User: The target is a DUF7574 domain-containing protein from an unclassified Akonivirus: MDIKELLSEDLDWVEVIDVDLGGGYDWDEFHAWYSPSQRVFYYASDSGCSCNSFGMFFNTVSDFQVTTDRPTLMKAITEWFDQTYNKRPSELVEALHKINAFDVRKASETPDPRRYKNIVLYENE

The starting minibinder is: QELSDEELERFFNEAFALLEAFAEGRISLEEFKQELRERFHNSRLAEIFIAYVEENPEEILAAGQ

Structure prediction before any mutation:
């Protein structure tokens, strides 16, 4: 998901994870990004059906949750996972792995955060 | 029960270190399971990680080459 198109803003957020546990008719999503300029993770979860989509109720940056560290983000996705109906353990572990492997130093070393999309920020590129 | 923030941080650090060791072939699947269960007795998260590895051990080993 392109967060700057979603919020109609020029954000420096780099995608960390994008998980959808929905199936068929519904969706249940957890998304997380990292902001190199602010040195924080942003995250959000939401669920719905074919009548709406993720992001429909997110209007500004302040609608997203924020944390400075990975353990808090990992706790958040684990708590979200515990509340989903379509519990697929591999999706949780793979997302936790991506959070753990995310290379914040490469992102933080970029002189202009708006150019960081050309930097490999984790091994899966 | 629920782990404190400190216990969760320890869990993730140790669980991913063990997963890496398994993926690189430094420990066996049985060693991975034994270590995780010994360090985090009755942990729901530990059992989720074990179930993940047990379902896809060859995929994880291939990724760790």
């Amino acid at each position: 998901m392109d967060i700057k198109e979603l919020l109609s803003e020029d954000l420096d957020w780099v995608e960390v994870i994008d998980v959808d546990l929905g199936g068929g008719y519904d969706w249940d999503e957890f998304h997380a990004w990292y902001s190199p300029s602010q040195r924080v993770f942003y995250y959000a979860s939401d669920s719905g059906c074919s009548c709406n989509s993720f992001g429909m109720f997110f209007n500004t940056v302040s609608d997203f949750q924020v944390t400075t560290d990975r353990p808090t983000l990992m706790k958040a996705i684990t708590e979200w996972f515990d509340q989903t109906y379509n519990k697929r353990p591999s999706e949780l572990v793979e997302a936790l792995h991506k959070i753990n492997a995310f290379d914040v130093r490469k992102a933080s070393e970029t002189p202009d955060p708006r150019r960081y999309k050309n930097i490999v920020l984790y091994e899966n590129e | 029960q629920e782990l404190s923030d400190e216990e969760l941080e320890r869990f993730f650090n140790e669980a991913f270190a063990l997963l890496e060791a398994f993926a690189e072939g430094r420990i066996s699947l049985e060693e991975f399971k034994q270590e995780l269960r010994e360090r985090f007795h009755n942990s729901r998260l530990a059992e989720i990680f074990i179930a993940y590895v047990e379902e896809n051990p060859e995929e994880i080993l291939a990724a760790g080459q």

Where do they meet?

Reply: All structures and outcomes here are computed, with no experimental check. Binder helices 1 and 3 lie across a mostly helical target surface, covering hydrophobic M74, P89, L92, V93 and L96, with salt bridges to the target's K75 and D82.

User: Binder F16 rests on target M74, L96, H97 and N100, and binder R44 pairs with target D82. Following F16V+R44A, how does binding compare with the start?

Reply: It is predicted to be far worse, with no reliable placement on the target. A large ring and a salt bridge go together, so neither can be blamed alone.

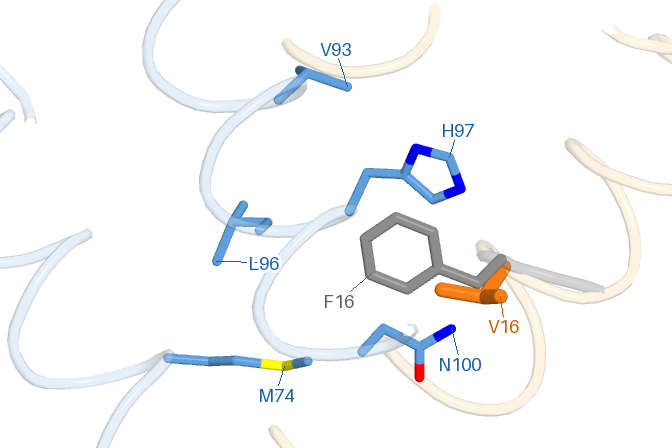
F16V overlaid on the earlier pose near M74, L96 and H97, with the old side chain gray, the new orange and target residues blue. Each close-up shows one of several predicted models, with close polar atoms joined by dashes; the discussion ignores those that don't recur across predictions.

User: Does F16M alone, replacing that same ring, sacrifice binding strength?

Reply: Yes, predicted strength drops, and the docking is uncertain. Flexible methionine may cover this patch less well than a flat ring. The start remains the baseline.

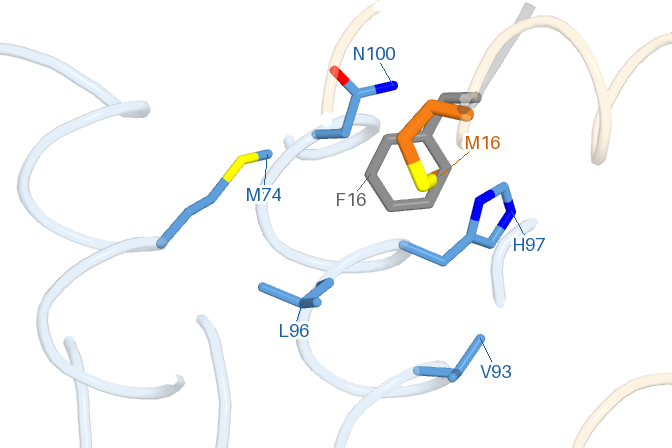
F16M beside target M74, L96, H97 and N100.

User: Binder L3 has no lasting contact, while I48 touches target P89 and L92. After L3M+I48V, is binding more or less avid?

Reply: More avid, the predictions suggest, so this becomes the baseline. M3 stays free, V48 meets target F81 and P89, and binder A51 reaches P89, though Y52 leaves target E94. Valine may let helix 3 settle closer, but neither edit is isolated.

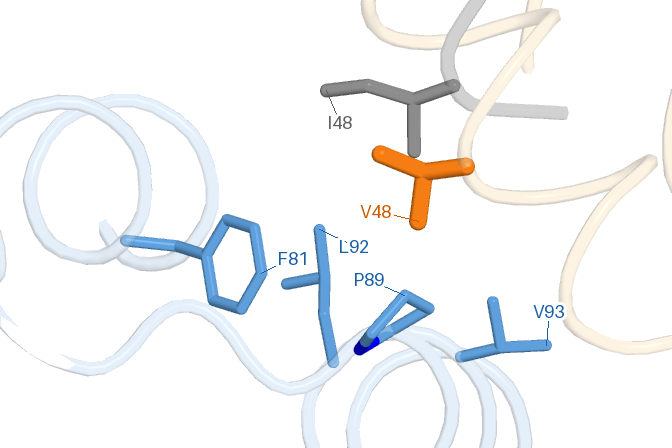
I48V among target F81, P89, L92 and V93.

User: Binder F16 now touches target L96, H97 and N100, and L19 has no regular partner. Does F16M+L19E help or harm?

Reply: Neither, really, in the model, so the baseline stays. M16 keeps L96 and N100, while E19 hydrogen-bonds to H97. That bond may offset losing the ring, although the baseline has also changed since F16M alone.

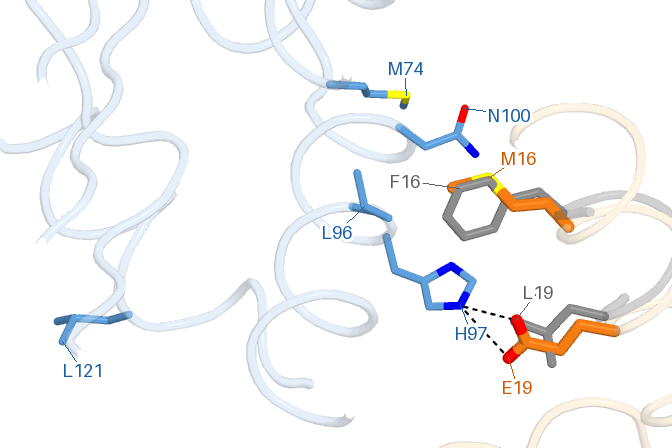
F16M+L19E near target L96, H97 and N100.

User: Binder F12 lies against target M74 and L96. With F12V, does the binder become less sticky?

Reply: No, it is predicted to be far stickier, and becomes the baseline. V12 touches M74 and N100, and the binder shifts. Its M3 gains a backbone hydrogen bond to target K75, and its D5 meets target P71, though close to the like-charged D69. The ring probably obstructed a better fit.

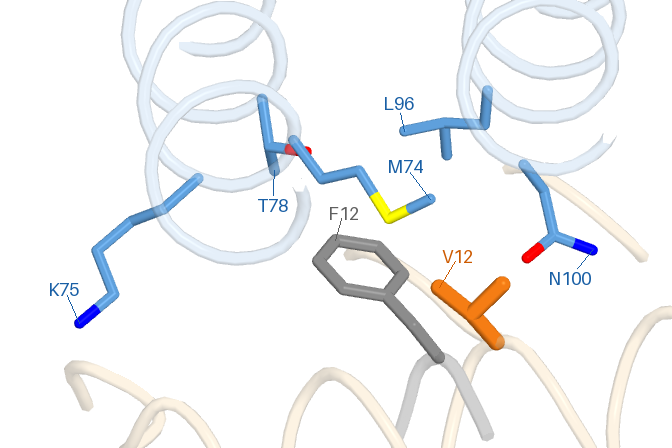
F12V near target M74, L96 and N100.

User: Binder M3 has that backbone bond, and L45 grazes target T78, L92 and L96. After M3Y+L45I, how well does it bind?

Reply: Much less well, by prediction. I45 rests on L96, and binder D5 and N13 gain hydrogen bonds to target T72 and N100. However, both the backbone bond and D5's salt bridge to K75 vanish. Those losses may matter, but either edit could be responsible.

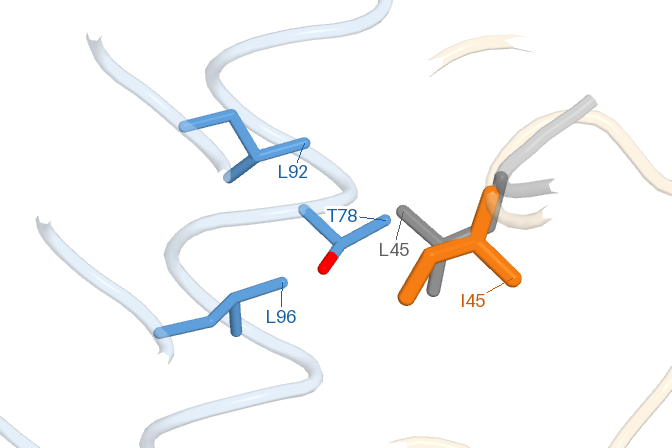
L45I beside target T78, L92 and L96.

User: Binder F49 covers target V93 and L96. Following F49L, how does binding compare with the baseline?

Reply: It is predicted to be far worse, with no dependable pose. Leucine is hydrophobic too, so the ring's size and shape probably matter.

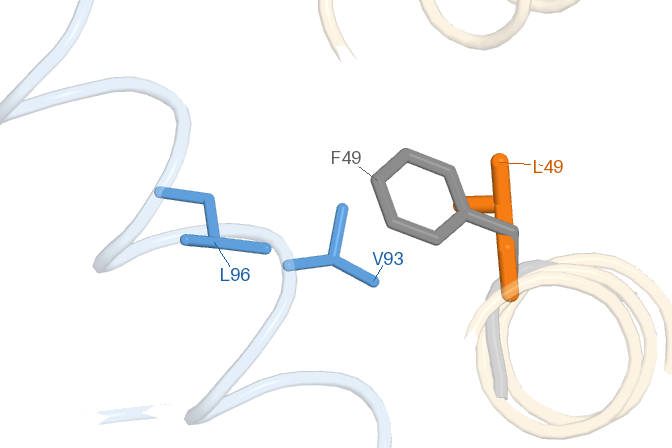
F49L overlaid on the earlier pose beside target V93 and L96.

User: Binder M3 bonds to target K75, and V48 touches target F81, P89 and L92. Does M3Q+V48I sacrifice strength?

Reply: Yes, computed strength falls. I48 keeps the same partners, but Q3 loses the bond, and binder R44 nears the target's positive K87. Extra bulk at 48 may nudge the binder, though the edits cannot be separated.

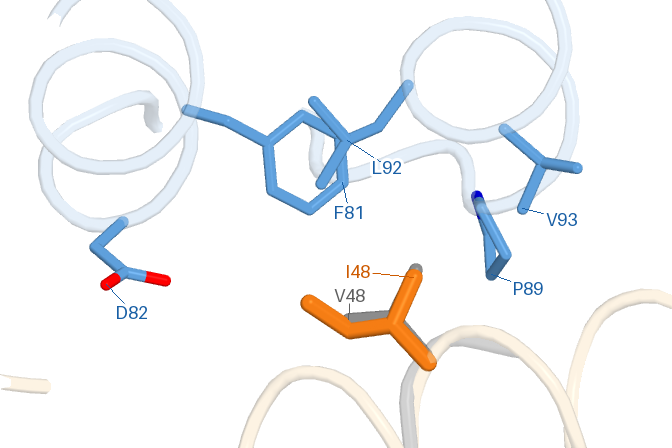
V48I among target F81, P89 and L92.

User: Binder E9 touches target P71, and E55 touches target P89. After E9R+E55F, is binding more or less avid?

Reply: Far less avid, as modelled. R9 still touches P71, F55 finds no partner, and binder V48 loses target F81, while R44 gains packing against target D82. These contacts don't readily explain so large a drop.

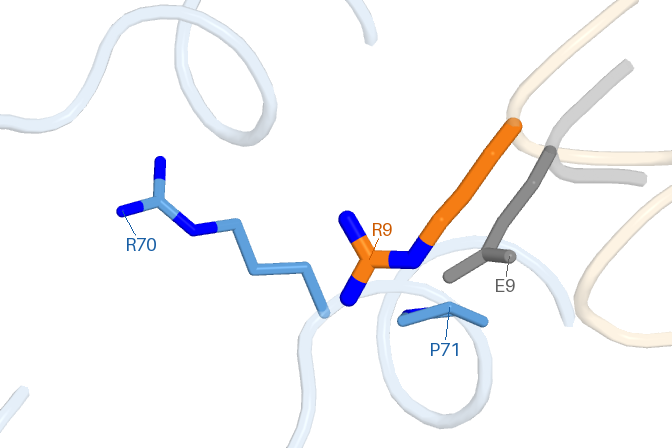
E9R near target R70 and P71.

User: Binder D5 touches target P71, pairs with K75 and sits near D69. Binder Y52 covers target P89, S90 and V93. Does D5E+Y52H help or harm?

Reply: It helps predicted binding and becomes the baseline. E5 gives up the salt bridge but touches and hydrogen-bonds to target T72. H52 keeps the tyrosine's partners and hydrogen-bonds to S90, as does binder N56. These bonds plausibly outweigh the losses, which include binder M3's bond to K75 and L8's contact with P71. Neither edit earns sole credit.

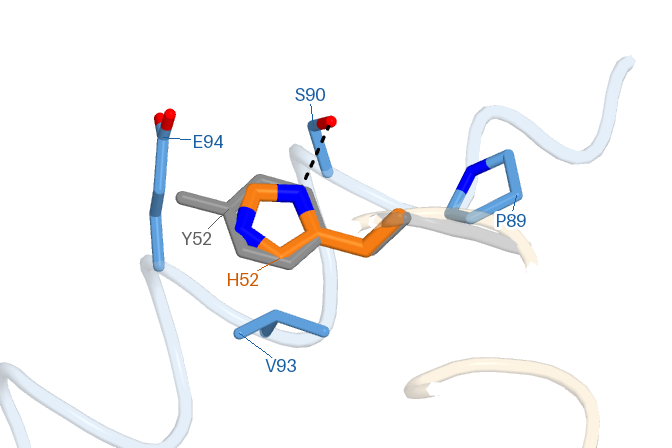
Y52H beside target P89, S90 and V93.

User: Binder V12 touches target M74 and N100, and F49 covers target V93 and L96. With V12R+F49L, is the binder less sticky?

Reply: Yes, far less in the prediction, and its placement is unresolved. F49L alone did similar damage, so this says little about arginine at 12.

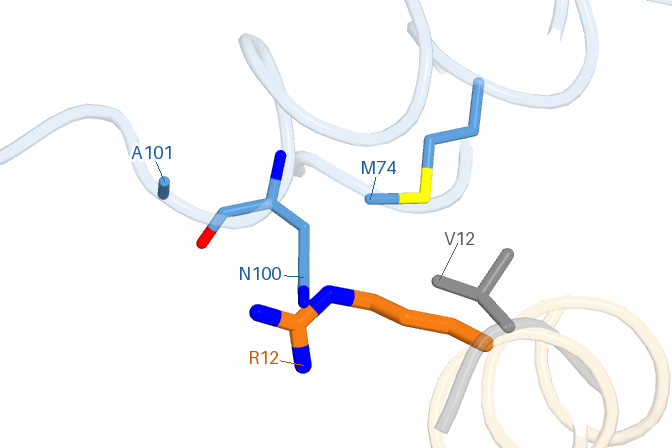
V12R overlaid on the earlier pose near target M74, N100 and A101.

User: Binder F16 now rests on target V93, L96 and H97. After F16G, how well does it bind?

Reply: Much less well, the model suggests, with no trustworthy pose. Glycine removes the whole side chain and may also loosen helix 1.

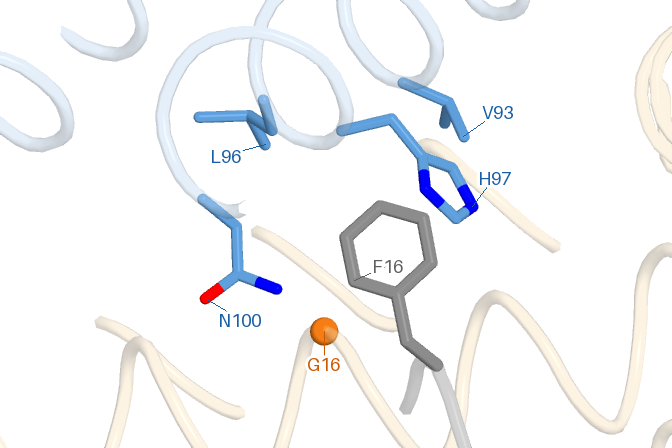
F16G near target V93, L96 and H97.

User: Binder E55 only brushes target P89 and S90. Following E55A, how does binding compare?

Reply: It is predicted to be comparable, and the baseline stays. A55 makes no lasting contact, so the glutamate seems to add little.

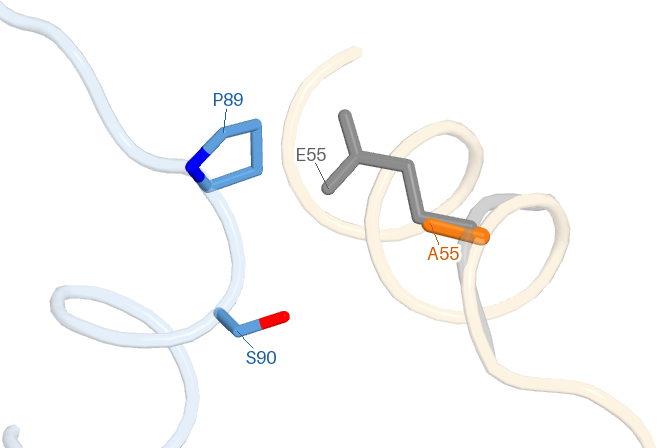
E55A near target P89 and S90.

User: Does F16Y, at the binder ring on target V93, L96 and H97, sacrifice strength?

Reply: Yes, predicted strength falls sharply, and no convincing pose emerges. Tyrosine adds only a hydroxyl, which may lack room or a polar partner here.

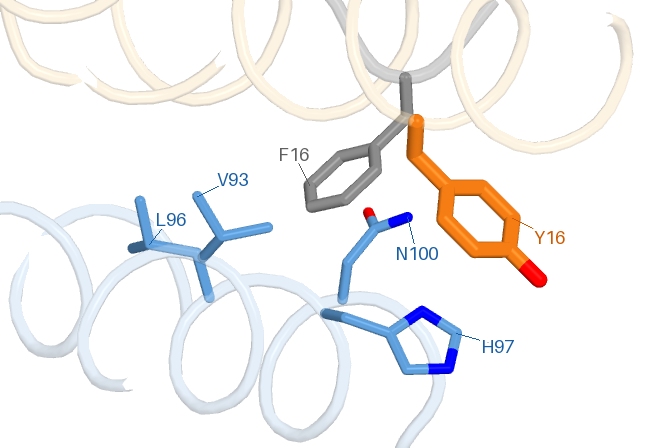
F16Y near target V93, L96 and H97.

User: Binder R44 forms a salt bridge with target D82. After R44K, is binding more or less avid?

Reply: Apparently neither; modelled binding looks unchanged, and R44 stays. K44 only grazes D82, so a firm bridge seems dispensable, at least with the positive charge retained.

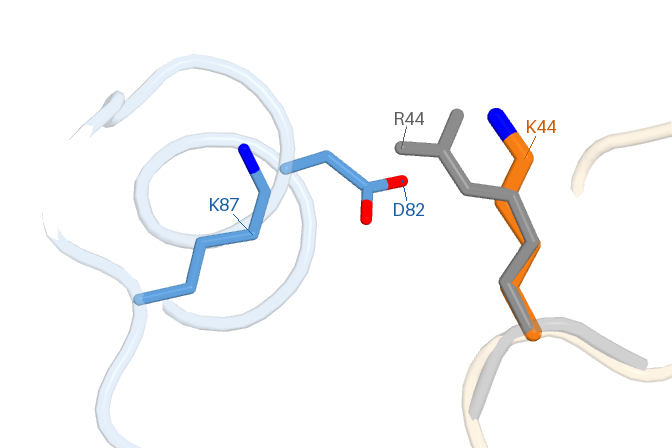
R44K near target D82 and K87.

User: Binder E5 touches target P71 and bonds to T72 near D69, while N42 has no regular partner. Does E5P+N42G help or harm?

Reply: Neither, by prediction, so the baseline holds. P5 just brushes P71, and G42 stays free. Losing the hydrogen bond may be balanced by relieving repulsion from D69.

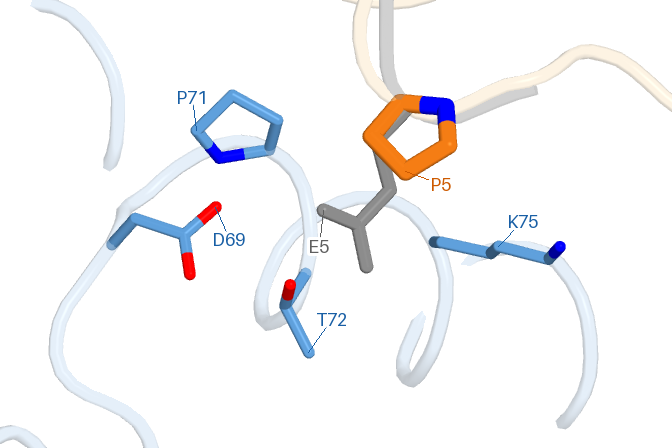
E5P near target D69, P71 and T72.

User: E5P+F16G replaces that same glutamate and the binder ring on target V93, L96 and H97. Is the binder less sticky?

Reply: Yes, it is predicted to be far less sticky, without a settled pose. F16G is the likely cause, since it does this alone and E5P was tolerated alongside N42G.

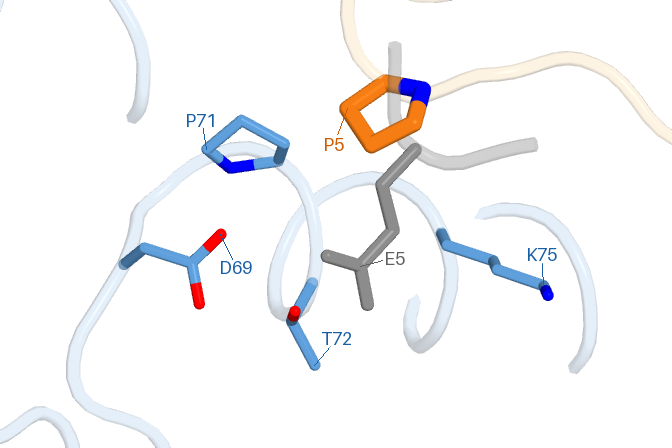
E5P near target D69, P71, T72 and K75.

User: Which design comes out best?

Reply: The one carrying L3M+D5E+F12V+I48V+Y52H, predicted to bind far better than the start, with a confidently modelled interface: QEMSEEELERFVNEAFALLEAFAEGRISLEEFKQELRERFHNSRLAEVFIAHVEENPEEILAAGQ

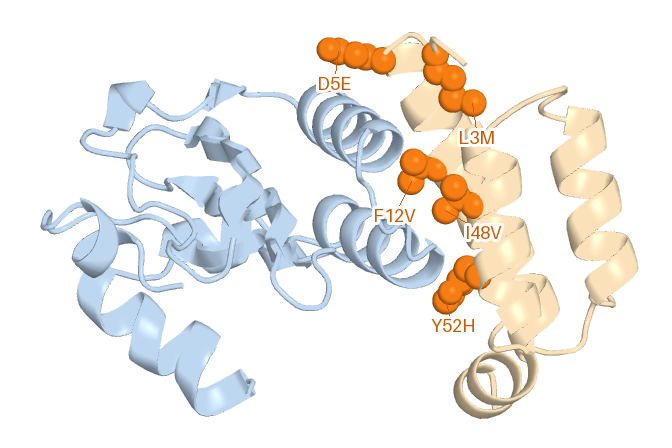
The final complex, with the target pale blue, the binder pale orange and changed side chains as orange spheres.

User: What does this target want from a binder?

Reply: The predictions favor phenylalanine at binder positions 16 and 49, covering target V93 and L96. At 12 they favor a small hydrophobic side chain against target M74 and N100, the clearest single gain. Valine at 48, by target P89 and L92, also looks suitable, as do hydrogen-bonding E5 and H52 facing target T72 and S90, though those edits came in pairs.

Binder L8, E9 and L45 add packing against target K75, P71 and T78, respectively. Position 44 accepts either arginine or lysine near target D82, and 55 tolerates alanine.

The predictions disfavor a bulky ring at 12, leucine at 49, and glycine or tyrosine at 16. Methionine at 16 holds level only in a design that also has E19 to bond with target H97.